The starting design is a 67-residue minibinder that lays a β-sheet against the N-terminal E2 ubiquitin-conjugating enzyme, a eukaryotic protein, with a loop and short helix extending the contact. All structures and outcomes here are computed, so even a convincing binding effect remains unmeasured.

Target sequence: MAARYTRRLQKELGEIQRAAPAGLEIGEVTNLEHWTIGVLGAKDTLYEGEKFQLHFKFPTQYPLEAPEVTFVGNHIPMHPHIYSNGHICLSILYDGWSPVLSVQSVCLSILSMLSSSPVKERPADNDTYVKNAKGRSPKDTKWWFHDDKV

Starting binder: QRREEIYRSKAKVYFERDGRLYYATFELRRIGGRTINTIYFYNEDDELVGTLEIELPSPSERRRRRQ

Backbone model:
């Protein structure tokens, strides 16, 4: 692991362990390449009191390359942009990534998508997507961010 | 012609930065088929100190086959 990569991850880990946003929880990290972060659904949302688990995998080019981020475990949030296999349809995880973003930024963005949802449902193409994904990384998906034609 | 739908969450997510308390609030907008979340950051005096706009993409694979 390059020294700059390791130093960046150690810095981010220290910051989030010291001052995680409310509703986020990170435990002991024994492998800097893989983090599990607990997410508690915010008060006054459809997800109030629900607990979810996020898994972060950091590629060697991080932070120039986005981390791979998925929901894992037995409880995947029901959301129009979250697939039942845990894949997350969120621009900053893919083409919208910028090296100035951080693990904290990603977690806040995920809390944003959960907290602002007016409905609990799967994406319309959930079954087809999950079947075709076959355990591939969500970073292999070509996400469409809508054409601008109206 | 273009419709805008706005959903504002009642949730506030508190966090610390540099020993100071902040909170984030959240908004969802749908415009022309795009879905955009905006995170608004406020300080303890309820003053807006930052924003972050995030797009929630549609799955593109079903659309790619129409070429």
């Amino acid at each position: 692991m390059a020294a700059r990569y390791t130093r960046r991850l150690q810095k981010e880990l220290g910051e989030i362990q010291r001052a995680a946003p409310a509703g986020l929880e990170i435990g002991e990290v024994t492998n800097l390449e893989h983090w599990t972060i607990g997410v508690l659904g915010a008060k006054d949302t459809l997800y109030e009191g629900e607990k979810f688990q996020l898994h972060f995998k950091f590629p060697t080019q991080y932070p120039l390359e986005a981390p791979e981020v998925t929901f894992v475990g037995n409880h995947i949030p029901m959301h129009p942009h979250i697939y039942s296999n845990g894949h997350i349809c969120l621009s900053i995880l893919y083409d919208g990534w910028s090296p100035v973003l951080s693990v904290q930024s990603v977690c806040l963005s995920i809390l944003s998508m959960l907290s602002s949802s007016p409905v609990k449902e799967r994406p319309a193409d959930n079954d087809t997507y999950v079947k075709n994904a076959k355990g591939r990384s969500p970073k292999d998906t070509k996400w469409w961010f809508h054409d601008d034609k109206v | 012609q273009r419709r805008e739908e706005i959903y504002r969450s009642k949730a506030k997510v508190y966090f610390e930065r540099d020993g100071r308390l902040y909170y984030a609030t959240f908004e969802l907008r749908r415009i022309g088929g795009r879905t955009i979340n905006t995170i608004y950051f406020y300080n303890e005096d309820d003053e807006l100190v930052g924003t972050l706009e995030i797009e929630l993409p549609s799955p593109s694979e079903r659309r790619r086959r129409r070429q």

The sheet covers the target helix running from Q104 to S116, while binder E55 pairs backbones with target S91. Every replacement is in the binder, and each design is compared with the incumbent, the best so far.

Binder L52, on strand 5, grazes target S109. Should we worry that L52N might wreck binding?

Prediction: No, binding stays about the same. Asparagine also just brushes S109, so leucine's hydrophobic surface probably contributes little in this pose. The start remains the incumbent.

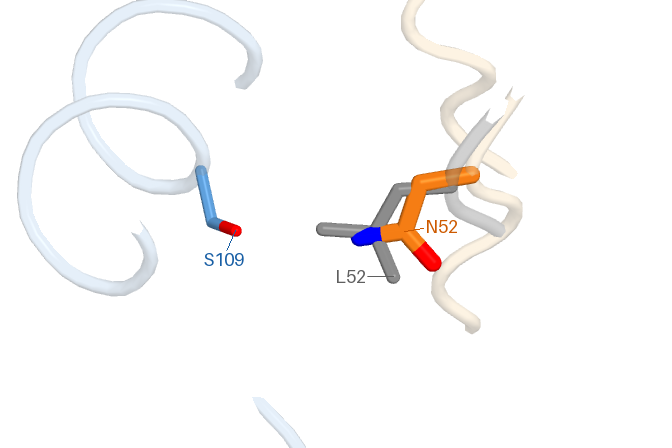
L52N beside target S109, with the old side chain gray, the new one orange and target residues blue. Only one of the repeated predictions is pictured each time, with dashes for its possible hydrogen bonds; the description keeps to bonds found in a majority of the models.

F26, on strand 3, rests against target S112 and S115. Does F26T cost any binding?

Prediction: Yes, binding weakens, and the complex cannot be modelled reliably. Small serines leave room for a broad ring against the helix, and threonine probably cannot fill it.

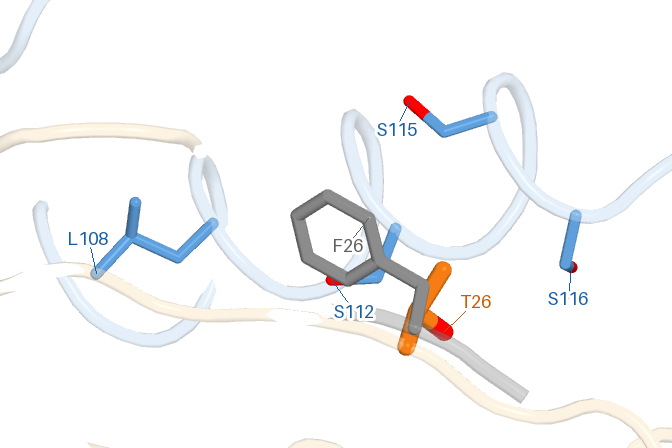
F26T with target L108, S112, S115 and S116.

L56, on strand 5, nestles among target H81, L90 and M113. Does L56Y compromise binding?

Prediction: No, binding is essentially intact. Tyrosine meets the same residues, suggesting room for a ring, while binder N37 shifts a hydrogen bond from the backbone of target M113 to that of S112. Without a gain, leucine stays.

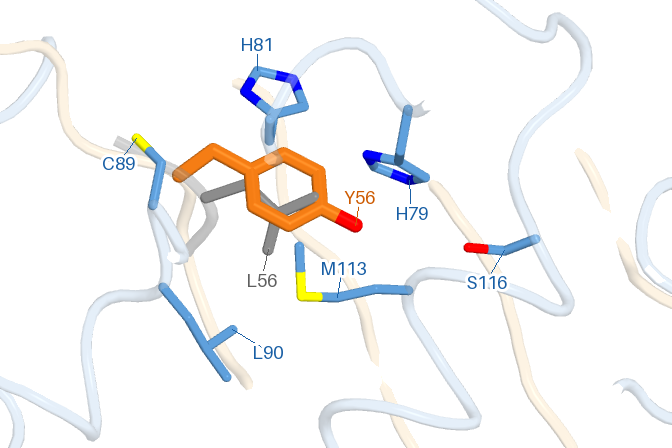
L56Y with target H81, L90 and M113.

Y7, on strand 1, leans on target P118. In the binder's helix, P59 touches target Y83 and E61 has no lasting contact. Is Y7E+P59A+E61R cause for concern?

Prediction: Yes, binding worsens, with no dependable pose. Trading a ring for a charge beside P118 could hurt, but this design cannot separate the three replacements.

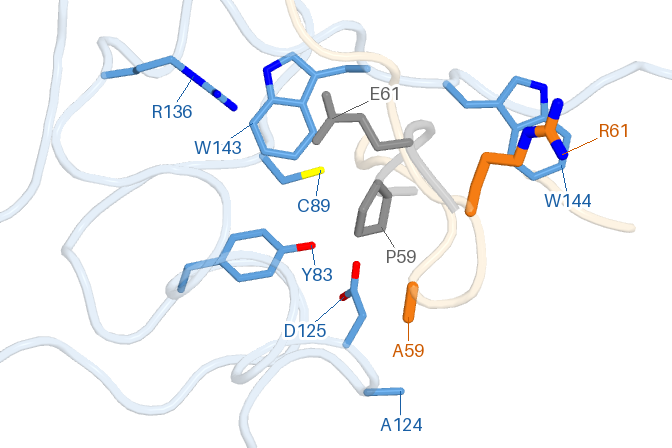
P59A and E61R, overlaid on the earlier pose, near target Y83, D125 and W144.

Is there a price for L56I, at the leucine lying against target H81, L90 and M113?

Prediction: Yes, binding drops and the pose becomes uncertain. Since tyrosine is tolerated, shape may matter more than size: isoleucine branches right beside the backbone, unlike leucine or tyrosine.

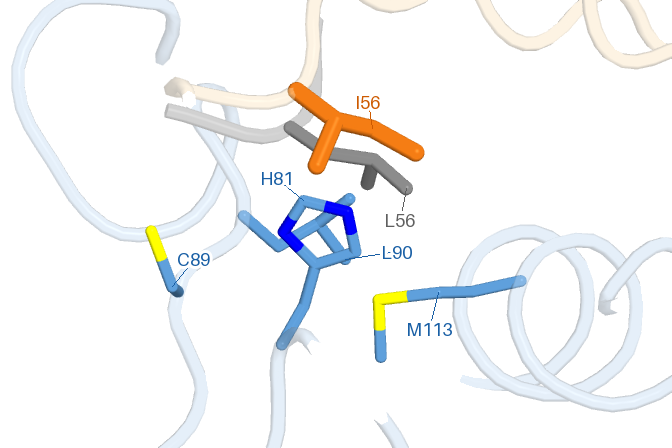
L56I with target H81, C89, L90 and M113.

I39, on strand 4, presses on target S112. Does I39K undermine binding?

Prediction: Yes, severely, and no reliable pose emerges. This position faces the middle of the target helix, where a long, charged side chain would probably be cramped and cut off from water.

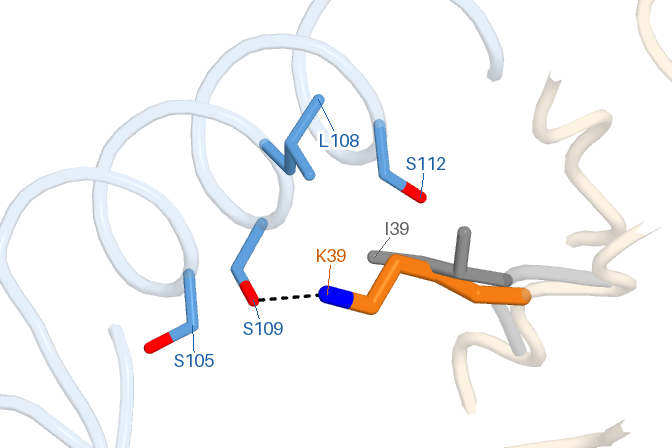
I39K facing target S105, L108, S109 and S112.

I39 contacts target S112, whereas R63, in the binder's helix, has no stable partner. Should I39Y+R63S worry us?

Prediction: Yes, binding is much worse, again without a trustworthy pose. R63S may contribute, but together with the lysine result, this suggests that position 39 needs a compact, nonpolar side chain.

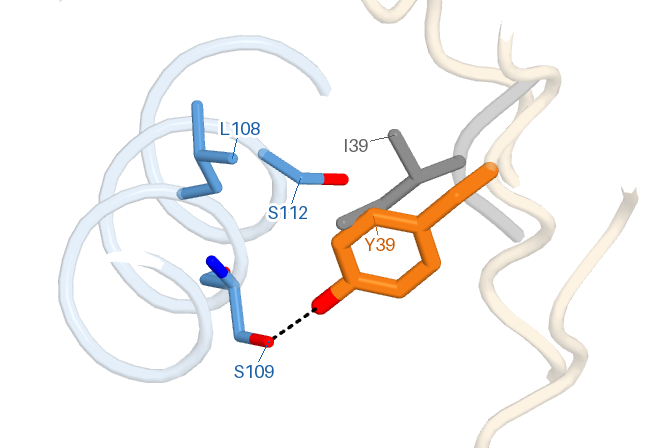
I39Y facing target L108, S109 and S112.

Q1, at the binder's tip, makes no sustained contact. Does Q1E cost anything?

Prediction: No, binding holds about level. Glutamate finds no partner either, so its charge probably faces water. The incumbent is unchanged.

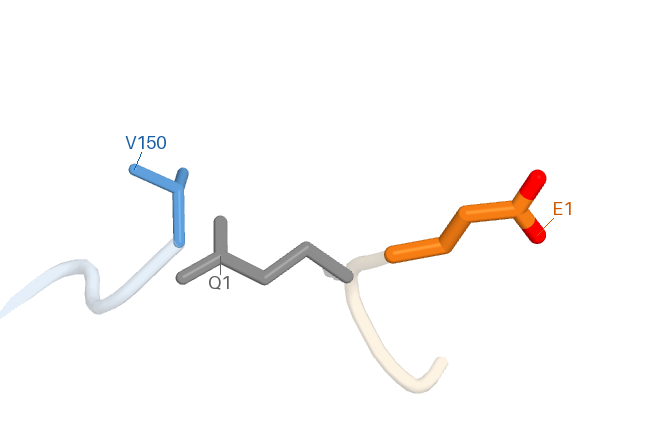
Q1E with target V150.

E27, on strand 3, only skims target S116. Is binding compromised by E27R?

Prediction: No, it is much the same. Arginine remains marginal to S116, which may explain why reversing the charge matters so little. Binder N37 loses its hydrogen bond to the target M113 backbone, at no evident cost. E27 stays.

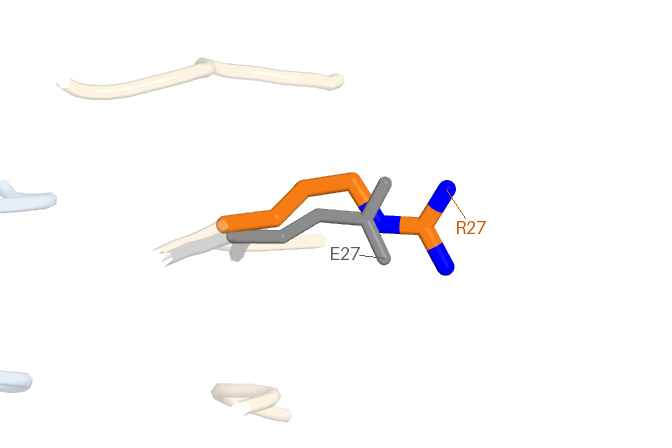
E27R, with no target residue near enough to draw.

On strand 2, V13 touches target L111 and Y14 pairs backbones with target A22. Might V13L+Y14V wreck binding?

Prediction: Binding does worsen, and the pose is unresolved. Leucine could crowd L111, or valine could disturb the pairing, but neither is tested alone.

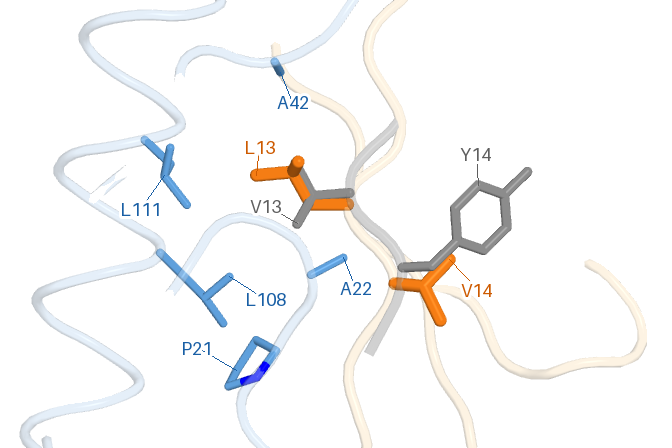
V13L and Y14V near target P21, A22 and L111.

R34, on strand 4, lies against target H146. Do we lose binding with R34D?

Prediction: No, it roughly holds. Aspartate sits near the like-charged target D147, and binder D18 approaches target E15. Meanwhile, binder V13 and F15 gain packing on target L108 and Q104, respectively, perhaps offsetting the repulsion. R34 is retained.

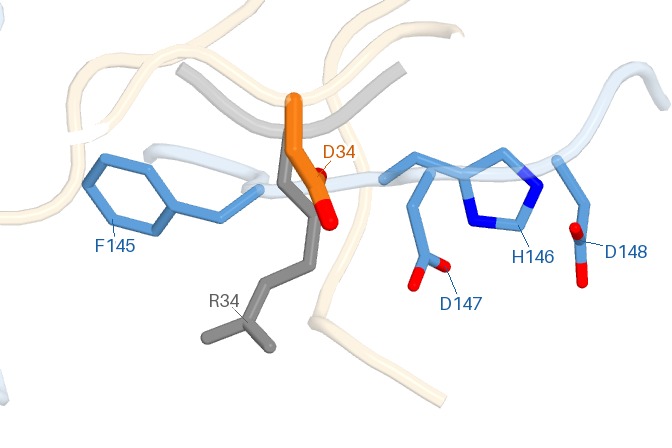
R34D near target F145, H146 and D147.

L28, on strand 3, hardly reaches target S116 and P118. Does L28R compromise binding?

Prediction: It does not; it strengthens binding greatly. Arginine packs against both residues, probably because its long stem spans the gap while its charge stays in water. Binder L52 gains contact with target L101, and binder N37 exchanges its hydrogen bonds to target M113 and S116 for one to the S112 backbone. This design becomes the incumbent.

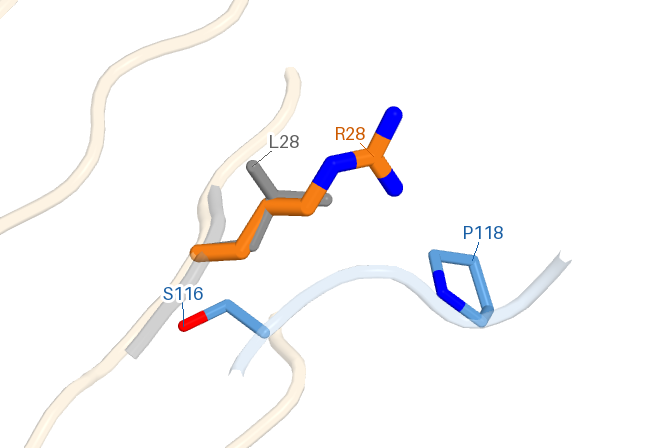
L28R with target S116 and P118.

In this incumbent, P59 only brushes target Y83 and D125. Should we be uneasy about P59A?

Prediction: No, binding improves. Alanine packs against target Y83, Y129 and W143, and its backbone hydrogen-bonds to Y83, plausibly using the amide hydrogen that proline lacks. The earlier loss with Y7E+P59A+E61R may therefore reflect the other replacements, although that design also lacked R28. P59A joins the incumbent.

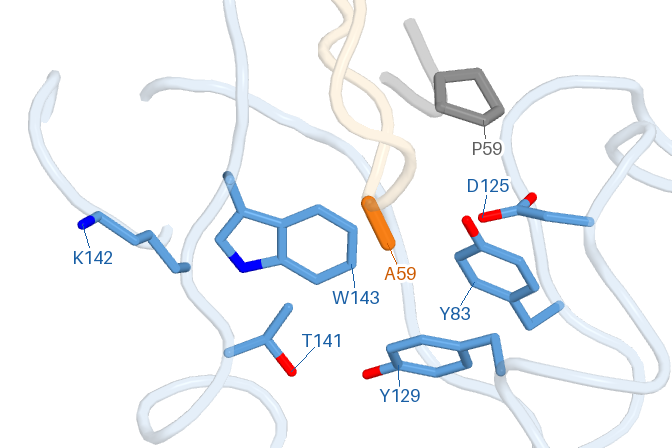
P59A, with the earlier binder overlaid on the new pose, near target Y83, Y129 and W143.

A59 now sits among target Y83, Y129 and W143. Does A59D cost us binding?

Prediction: Yes, a great deal. Aspartate holds no steady contact, and the damage spreads: binder T35 and L56 lose their contacts or bonds with target H81, and binder P57 leaves target L90. The aromatic recess probably cannot compensate for burying a negative charge.

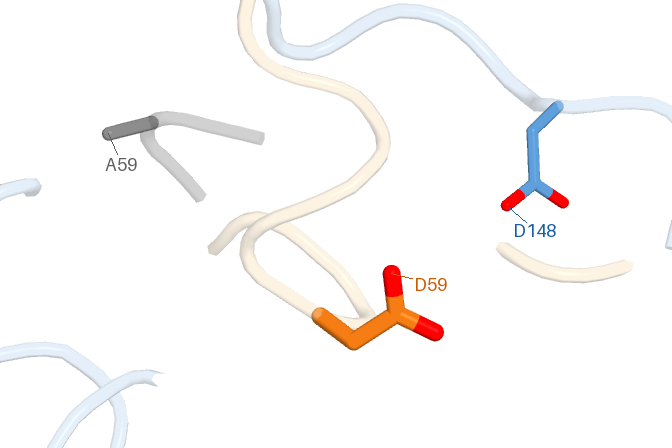
A59D, with the earlier binder overlaid on the new pose, and target D148.

Y14 pairs backbones with target A22, and S60, in the binder's helix, now hydrogen-bonds to target D125. Does Y14P+S60E impair binding?

Prediction: Yes, binding declines. Proline keeps the pairing and adds packing on A22, while binder F15 and E16 engage target Q104. Glutamate, however, loses D125, and nearby interactions with target H81 and L90 slip. Repulsion between the two acids is a likely cause, though S60E is not isolated.

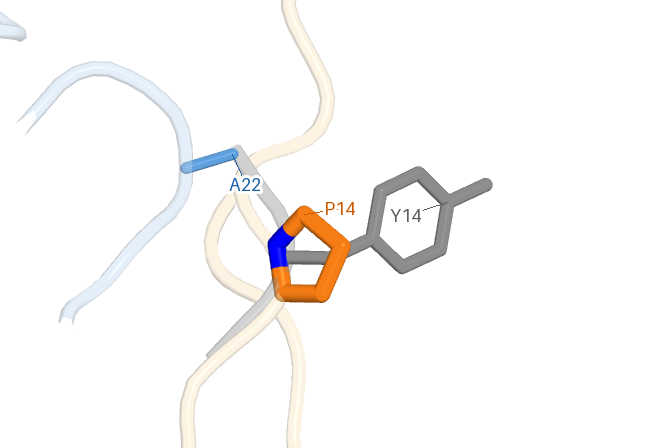
Y14P beside target A22.

R34 still rests on target H146. Is R34T a danger to binding?

Prediction: Yes, binding worsens. Threonine makes no lasting contact, and binder L56 loses its backbone hydrogen bond to target H81. Aspartate was tolerated here in an earlier incumbent, so losing arginine is not a sufficient explanation, and the cause remains unclear.

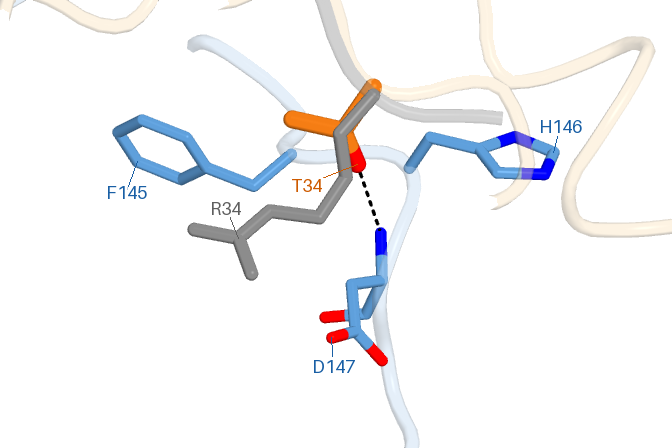
R34T near target F145, H146 and D147.

Y14 pairs with target A22, and the loop residue P57 packs against target C89, L90, W143 and F145. Does Y14P+P57L sacrifice any binding?

Prediction: No, it gains binding. Leucine extends the packing to target S91 and W144 and forms a backbone hydrogen bond with C89, plausibly through its newly available amide hydrogen. P14 again pairs with and packs on A22. Binder F26 reaches target L111, although binder L56 loses its H81 bond and L90 contact. The contrast with Y14P+S60E points toward P57L without isolating it. Both replacements enter the incumbent.

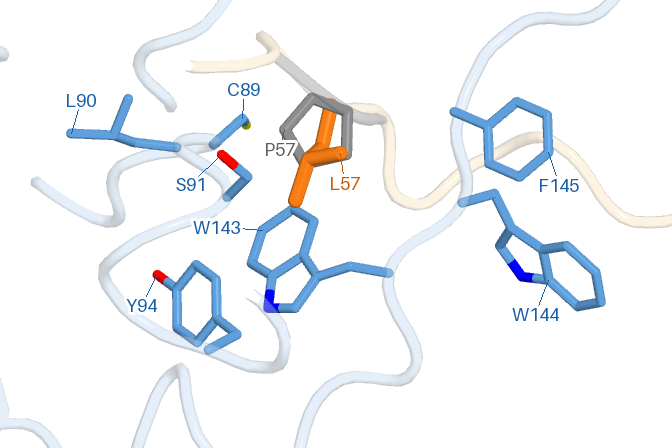
P57L with target C89, L90, S91, W143, W144 and F145.

R17, on strand 2, grazes target V100 and Q104, while R62 and R66 in the binder's helix have no steady contacts. Does R17K+R62L+R66L compromise binding?

Prediction: No, it strengthens it. L62 packs on target C89 and Y94, L66 packs on target Y94 and D95, and binder R65 gains a salt bridge to D95. K17 hardly touches Q104, and some packing elsewhere is lost, including binder L57 on target L90. The leucines probably give the helix a nonpolar face for Y94, though credit belongs to the set. All three are kept.

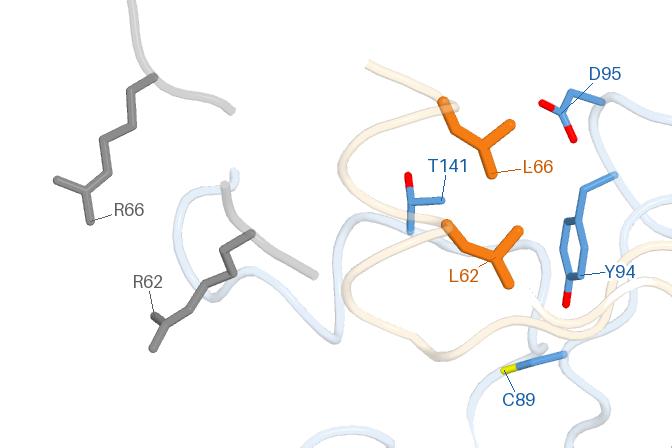
R62L and R66L, with the earlier binder overlaid on the new pose, near target C89, Y94 and D95.

This design is the overall best, carrying Y14P+R17K+L28R+P57L+P59A+R62L+R66L. Its modelled interface is confident, and it is predicted to bind far better than the start.

Final binder: QRREEIYRSKAKVPFEKDGRLYYATFERRRIGGRTINTIYFYNEDDELVGTLEIELLSASELRRRLQ

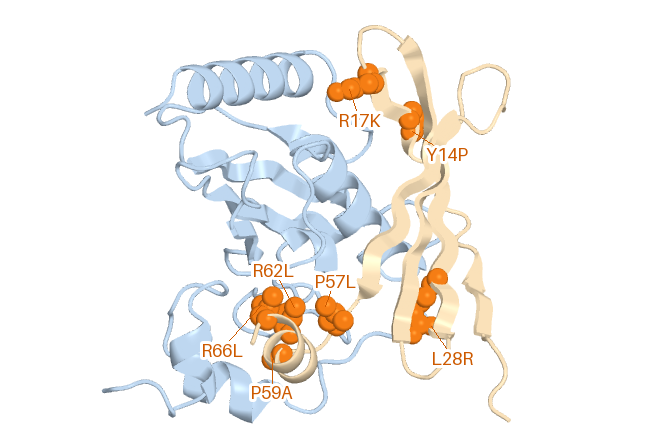
The final complex, with the target pale blue, the binder pale orange and side chains that differ from the start as orange spheres.

Against the target's serine-rich helix, the predictions favor close nonpolar packing: a broad ring at binder position 26 over L111, S112 and S115, and compact isoleucine at 39 against L108, S109 and S112. At the helix's end, long arginine at 28 suits target S116 and P118. Position 56 accepts leucine or tyrosine beside target H81 and M113.

They also favor backbone pairing of binder positions 14, 55 and 57 with target A22, S91 and C89, respectively, and small, uncharged alanine at 59 beside target Y83 and Y129. Leucines at 57, 62 and 66 cover the patch around target C89 and Y94, although their support comes from combined replacements.

The models argue against threonine at binder position 26 or 34, isoleucine at 56 and burying charge at 39 or 59. Less certainly, they disfavor a bulky ring at 39 and an acid at 60 facing target D125. Charge changes at the peripheral positions 1 and 27 are predicted to matter little.